# Designing a Minibinder Against a Halobacterial GrpB Family Protein

The target is a GrpB family protein from Halobacteria.

Target sequence: MSETPIKVVEYNPNWPNQFKSERQRLTTVLNEYTARIEHIGSTAVEGLRAKPIIDITAVVTDLNGLWGDIDKLSAGFGYELSHIPSNWLFLQRTEDSGQSYNLHLIKESSNQWKDDLLFREYLRSYPDVRNEYATVKQEAAESHPNNITEYNAAKNDFCASVLERAKDDDSIQISTRES

Starting minibinder sequence: MRMTLEDVKRELKKLVREEARRNGKYSEEYVEELIRGLVSAADFMIEEGGADPDEFFRRMKRWIKKKLR

Co-folded model of the target and the binder:
């Protein structure tokens, strides 16, 4: 079963502004249910080749309130629930321009969102590791050009090692406040 | 009257299997993975999050039917 071909493209300096615009939109629905809305993933790291999909984490503090309003994300904002990972919800949107967004609704008590931010900060702090990750992604895309599951699996060991290094690096910190 | 969390889990599993059987193109492993995710979502949205079980079930039912179409 074929999926959309995987494309890893050069860093687009507009990605931060596209995230900021989307965060502003999402705030109109999510503000009272979330502590933070963060730009995560490879598009959040300047200079890093990436799939051109903006990954966003909304850290949820009020699950019941959010659930009562979840239809606002689909009906008015173009997000569709794609799958349900353990501990969070994953929604996807593609705007008319073709730009795609992945929205991760992660409960605040989960460590996953903190791990995602540590990973981001490590890559922002160490350009040689960032460049190594770019190579890992390119090789994964060449080996698995039509299989997102195998593409992601091919990166797992590298990503896990980066996260371990980030957790052990006292100079890598994440803010407890929204940036 | 109102569904319990266990009612929701049971009915979601039944629905996924019924819809996947009707279509016929989904592997048993895919179906079981989808069920595990929905059961996990029910636990944290209903038990931890306080979502109304009947409303949660109605929304997931619509999503399952769309997903497995």

Every structure and every binding outcome described here was computed by a structure prediction model; none was measured in an experiment.

## Around the target's Ile84 and Trp67

What happened to predicted binding with glycine 37 to leucine and lysine 67 to serine was that it went down. Gly37, in the binder's helix 2, had only brushed the target's loop residue Ile84. Lys67, near the end of helix 3, had used its side chain to hydrogen-bond to the backbone of the target's Ser82. Neither new side chain was placed with confidence, so their contacts could not be read. Serine's shorter side chain probably could not reach where lysine had. The starting design remained the baseline.

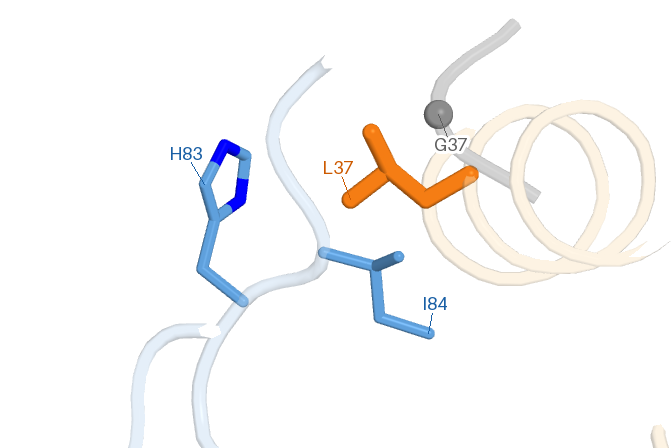
Glycine 37 to leucine, with the target's His83 and Ile84; the old side chain is gray, the new one orange and the target's residues blue. Only one of the repeated predictions is pictured each time, with dashes for its possible hydrogen bonds; the description keeps to bonds found in a majority of the models.

There was reason to expect that alanine 51 to aspartate and phenylalanine 56 to threonine made binding to the target weaker. Ala51 sat in the loop between helices 2 and 3, where its backbone hydrogen-bonded to the target's Asn64 and its methyl group rested against the target's Trp67. Phe56, early in helix 3, also lay against Trp67. The model was unsure where both replacements went. A likely reason for the loss is that two polar side chains took the place of two nonpolar ones beside a large aromatic residue. The baseline did not change.

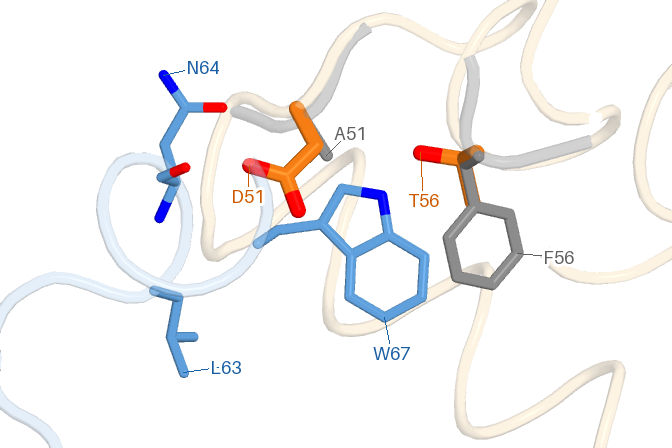
Alanine 51 to aspartate and phenylalanine 56 to threonine, laid onto the earlier design's pose, with the target's Leu63, Asn64 and Trp67.

The verdict on glycine 37 to phenylalanine and methionine 60 to tyrosine was reduced binding, again as a prediction. Gly37 lay close to the target's Ile84 with no side chain of its own, while Met60, in helix 3, was in contact with the target's Trp67. The positions of the new rings were uncertain. Phenylalanine may simply have been too bulky for the space that glycine had left, although the tyrosine could equally have been to blame. The starting design was kept.

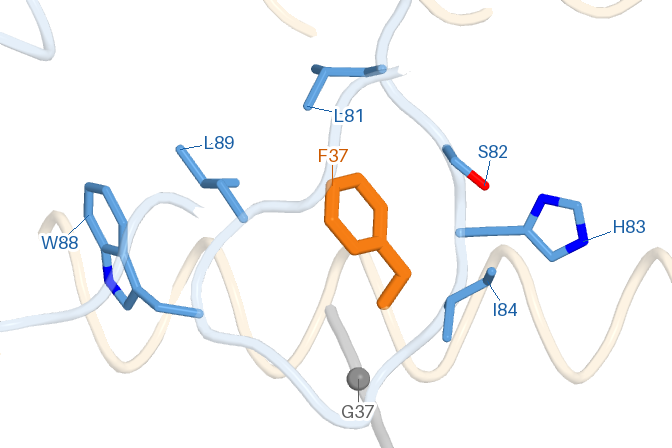
Glycine 37 to phenylalanine, with the target's Leu81, Ser82, His83, Ile84, Trp88 and Leu89.

What happened to predicted binding with alanine 41 to valine and arginine 62 to leucine was that it stayed put. Ala41, in the middle of helix 2, touched the target's Ile84, and valine kept that contact. Arg62, in helix 3, had come only marginally near the target's Asp71, and leucine made no lasting contact at all. The backbone hydrogen bond from the binder's Ala51 to the target's Asn64 also disappeared. Valine is only a little larger than alanine and just as nonpolar, which may be why so little changed. With no gain, neither replacement was carried forward.

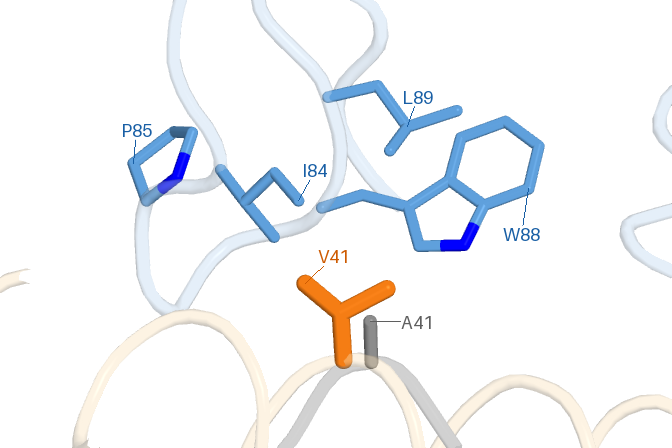
Alanine 41 to valine, with the target's Ile84, Pro85, Trp88 and Leu89.

## The charged contacts at the target's Lys107 and Asp71

There was reason to expect that glutamate 48 to valine and lysine 67 to glutamate made binding to the target weaker. Glu48, toward the end of helix 2, had formed a salt bridge with the target's Lys107. Lys67 had held the backbone of the target's Ser82 through a side-chain hydrogen bond. The new side chains had no reliable placement. Valine carries no charge, so it could not have replaced the salt bridge, which probably contributed to the loss. The baseline stayed as it was.

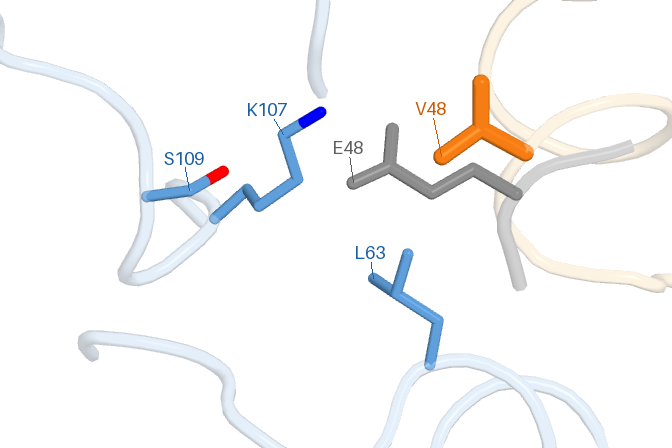
Glutamate 48 to valine, with the target's Leu63, Lys107 and Ser109.

The verdict on glutamate 18 to arginine and arginine 59 to tyrosine was unchanged binding, according to the model. Residue 18, in helix 1, had no lasting contact with the target before or after. Arg59, in helix 3, had done a great deal: its side chain hydrogen-bonded to the backbone of the target's Trp67, lay against Trp67 and Ile70, and formed a salt bridge with Asp71. Tyrosine kept only the contacts with Trp67 and Ile70. Elsewhere, the binder's Ala51 lost its hydrogen bond to Asn64, and Met60 lost its contact with Trp67. Tyrosine's aromatic ring may have made up for the missing charge. The starting design was still the baseline.

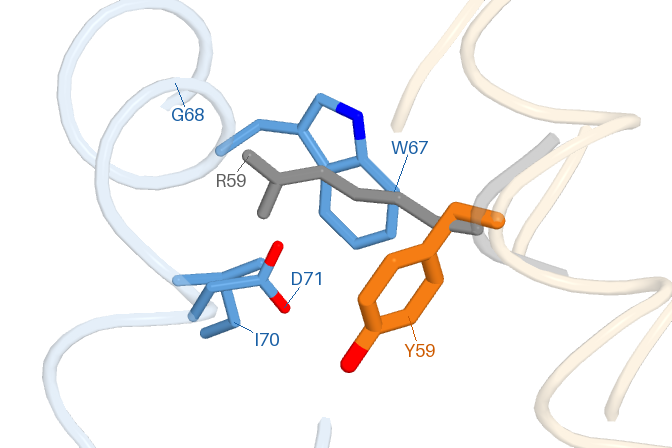
Arginine 59 to tyrosine, with the target's Trp67, Gly68, Ile70 and Asp71.

## The end of helix 2

What happened to predicted binding with glycine 49 to alanine was that it went up. This was a single replacement, so the gain belonged to it alone. Gly49, near the end of helix 2, had made only slight contact with the target's Leu63 and Asn64; alanine settled against Leu63. The neighboring Ala51 lost both its hydrogen bond to Asn64 and its contact with Trp67, yet the design still came out ahead. The added methyl group probably helped by giving Leu63 a nonpolar partner. Alanine 49 was carried into the new baseline.

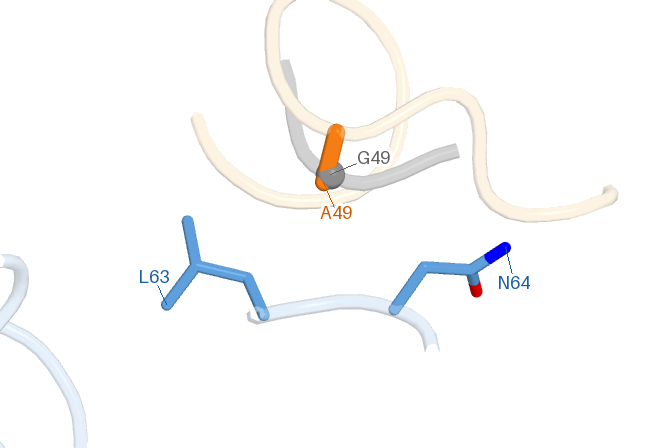
Glycine 49 to alanine, with the target's Leu63 and Asn64.

There was reason to expect that methionine 45 to aspartate and arginine 59 to isoleucine made binding to the target far weaker. In the baseline, Met45 of helix 2 lay among the target's Leu63, Trp67 and Trp88. Arg59 touched Trp67 and Ile70 and paired with the charge of Asp71. Neither replacement could be located with any certainty. Aspartate put a negative charge among nonpolar and aromatic residues, a plausible source of much of the loss, though the two changes were never separated. The baseline with alanine 49 was retained.

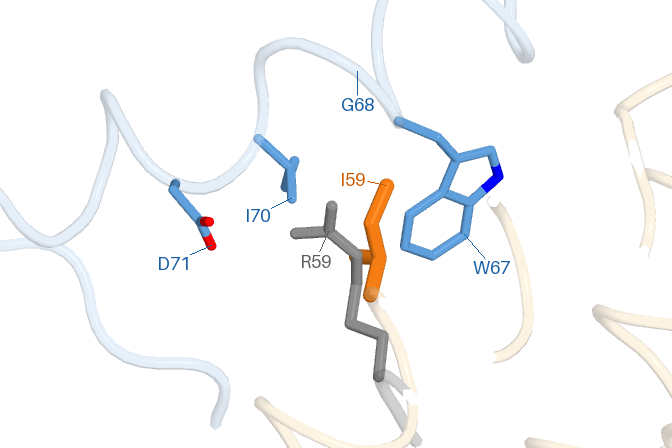
Arginine 59 to isoleucine, with the target's Trp67, Gly68, Ile70 and Asp71.

## The middle of helix 2

The verdict on leucine 38 to proline and serine 40 to proline was reduced binding, in the model's estimate. Both residues sat in helix 2. Leu38 rested against the target's Ile84, while Ser40 made a passing contact with the target's Ser86. After the change, neither proline had a dependable position. Proline fits poorly inside a helix, so two of them may well have disturbed the segment that carried these contacts. The baseline was unaltered.

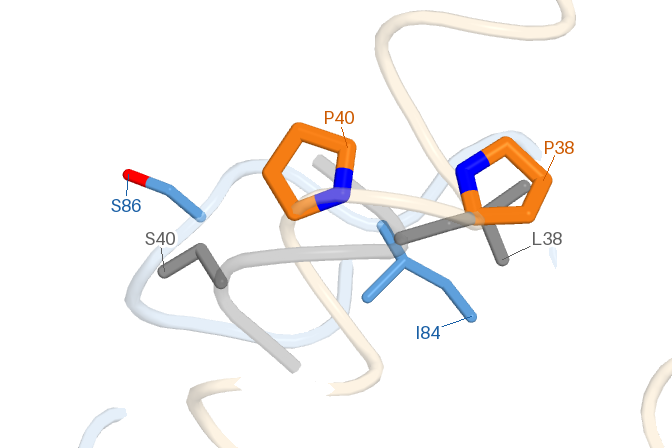
Leucine 38 to proline and serine 40 to proline, with the target's Ile84 and Ser86.

What happened to predicted binding with alanine 41 to tyrosine and phenylalanine 44 to aspartate was that it went up. Ala41 had offered the target's Ile84 very little; tyrosine reached Ile84, Trp88 and Leu89. Phe44 had lain against the target's Lys107, and aspartate kept that contact, added a salt bridge with the same lysine and touched Trp88. The binder's Ala49 and Ala51 gained contacts with Asn64 and Trp67, while Arg59 let go of Ile70 and Met60 of Trp67. A larger aromatic surface and a matched charge probably both helped, but their shares are unknown. Both replacements joined the baseline.

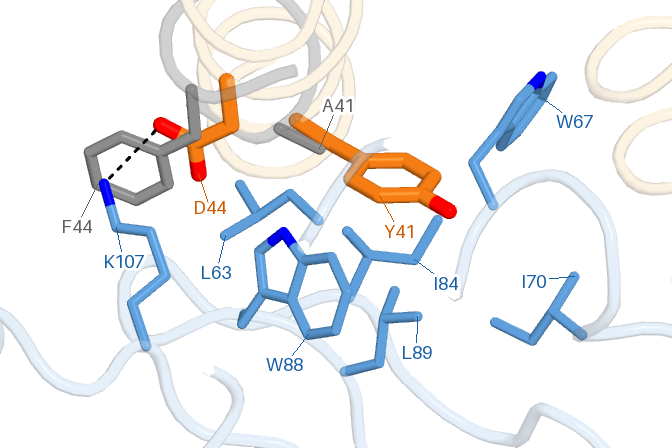
Alanine 41 to tyrosine and phenylalanine 44 to aspartate, with the target's Leu63, Trp67, Ile70, Ile84, Trp88, Leu89 and Lys107.

## Both helices and the loop between them

There was reason to expect that glutamate 55 to aspartate and isoleucine 64 to valine made binding to the target stronger. Residue 55, at the start of helix 3, skimmed the target's Trp67 both before and after. Residue 64, farther along that helix, had no lasting contact in either form. Elsewhere, the backbone of the binder's Ala49 gained a hydrogen bond to the target's Asn64, and Asp44 lost its contact with Trp88. These small shifts do not really explain the improvement. Both replacements were carried forward.

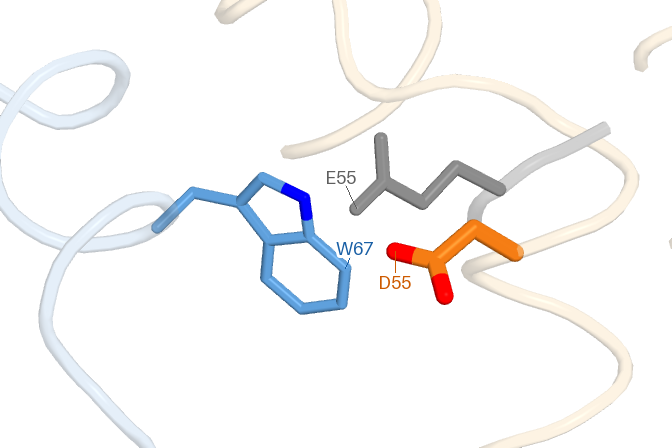
Glutamate 55 to aspartate, with the target's Trp67.

The verdict on serine 40 to tyrosine and methionine 45 to arginine was greatly reduced binding, as predicted by the model. Ser40 no longer had a lasting contact in this baseline, but Met45 still lay against the target's Leu63 and Trp67. The model could not settle on a position for either new side chain. Arginine's positive charge probably suited that nonpolar spot badly, though the bulky tyrosine may have done harm too. The baseline held.

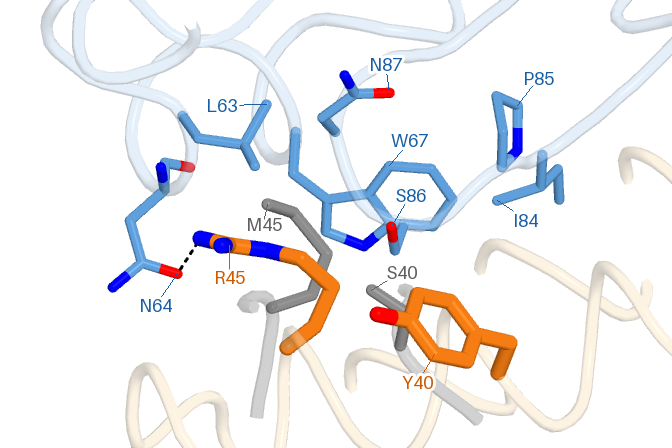
Serine 40 to tyrosine and methionine 45 to arginine, with the target's Leu63, Asn64, Trp67, Ile84, Pro85, Ser86 and Asn87.

What happened to predicted binding with alanine 51 to valine and lysine 66 to arginine was that it went up. In the loop, valine kept alanine's contact with the target's Trp67. In helix 3, Lys66 had formed a salt bridge with the target's Glu80, which arginine did not maintain. Around Trp67, the binder's Tyr41 gained a contact, Asp55 a hydrogen bond, and the Arg59 side chain a hydrogen bond to the backbone. Valine's larger nonpolar side chain may have suited Trp67 better, but the pair was not split. Both replacements entered the baseline.

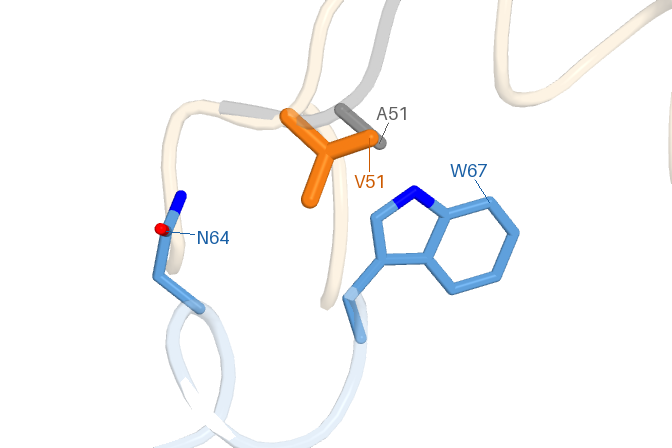
Alanine 51 to valine, with the target's Asn64 and Trp67.

There was reason to expect that glycine 37 to arginine and aspartate 55 to leucine made binding to the target far weaker. Arginine gained a side-chain hydrogen bond to the backbone of the target's Ile84. Asp55 had hydrogen-bonded to the target's Trp67; leucine lay against Gly68 instead. Tyr41 gave up Trp67 and Leu89 for Pro85 and the backbone of Trp88, Val51 gained Leu63, and Asp44 lost its packing against Lys107. Leucine cannot form a side-chain hydrogen bond, which may account for part of the drop. The baseline was left alone.

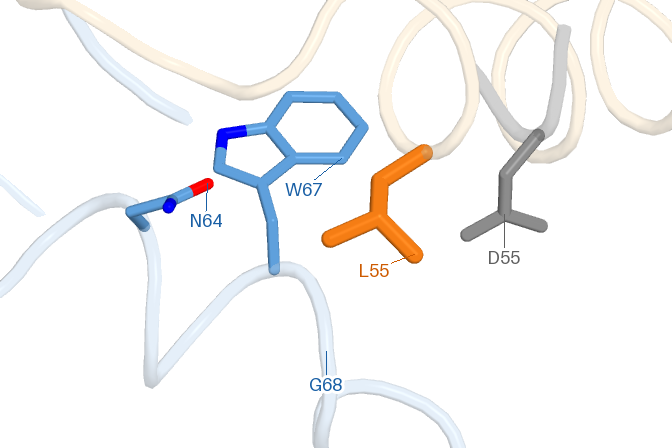
Aspartate 55 to leucine, with the target's Asn64, Trp67 and Gly68.

## The start of helix 2

The verdict on arginine 22 to lysine and leucine 34 to tyrosine was greatly reduced binding, by the model's prediction. Residue 22, in helix 1, lacked lasting target contact in either form. Leu34, early in helix 2, had none either, whereas tyrosine met the target's His83. The binder's Met60 gained Trp67 and Lys67 gained Ser82, but Trp63 lost its side-chain hydrogen bond to the backbone of Leu81 and its contact with Ile84. The larger tyrosine may have disturbed Trp63's placement. The baseline remained in force.

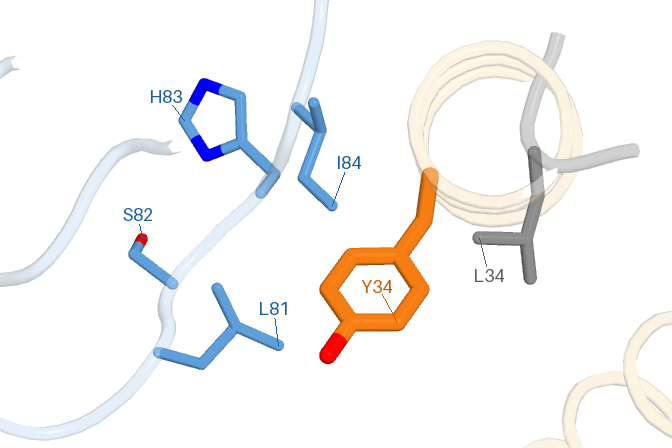
Leucine 34 to tyrosine, with the target's Leu81, Ser82, His83 and Ile84.

What happened to predicted binding with leucine 34 to tyrosine and aspartate 54 to asparagine was that it went down sharply. Tyrosine again touched the target's His83, and the binder's Lys67 again gained contact with Ser82. Residue 54, at the start of helix 3, made no lasting contact before or after. The contacts do not explain so large a loss. Neither replacement was kept.

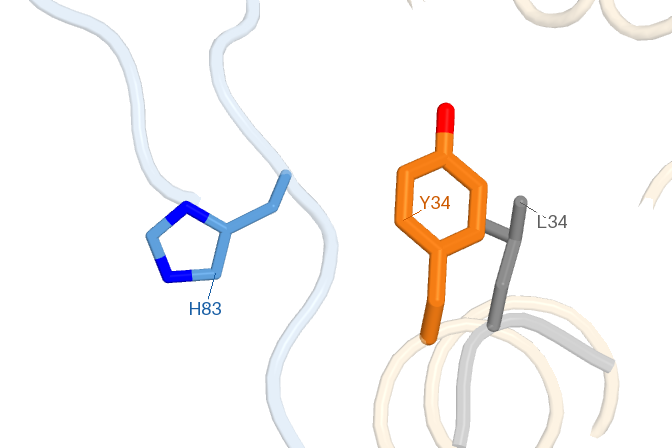
Leucine 34 to tyrosine, with the target's His83.

The best design overall was therefore the baseline completed by valine 51 and arginine 66. It also carried tyrosine 41, aspartate 44, alanine 49, aspartate 55 and valine 64, and was predicted to bind far better than the starting design.

Final minibinder sequence: MRMTLEDVKRELKKLVREEARRNGKYSEEYVEELIRGLVSYADDMIEEAGVDPDDFFRRMKRWVKRKLR

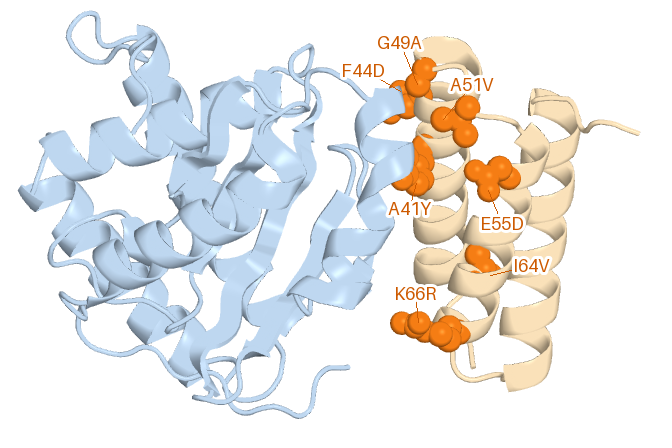
The whole final complex, with the target in pale blue, the binder in pale orange and the side chains that differ from the start as orange spheres.

## What this target wants from a binder

The predictions favored a nonpolar and aromatic surface, framed by a few well-placed charges, against the target's Trp67, Ile84 and Trp88. In the binder's helix 2, Leu38 and Tyr41 covered Ile84, and Tyr41 also reached Trp67, Trp88 and Leu89. Position 45 called for an uncharged, nonpolar side chain such as methionine: designs with aspartate or arginine there fell sharply, though each had a second change. Position 49 favored alanine over glycine, the one lesson here that rests on a single replacement.

Charge was favored where it had a partner. Asp44 and Glu48 both faced the target's Lys107. Arg59 paired with Asp71, yet tyrosine there cost nothing overall, so that charge was useful rather than clearly essential. Lys67 was best left as lysine, since the designs with serine or glutamate there both lost ground.

Around Trp67, the predictions favored a small nonpolar residue at position 51, phenylalanine at 56 and aspartate at 55. Trp63, never replaced, spanned Leu81 and Ile84.

Some changes looked best avoided, with the caution that each was tested alongside another: any larger side chain at Gly37, proline at positions 38 and 40, tyrosine at 40, and tyrosine at 34, which appeared in two sharply weaker designs. New contacts alone were a poor guide, because several designs gained them and were still predicted to bind worse.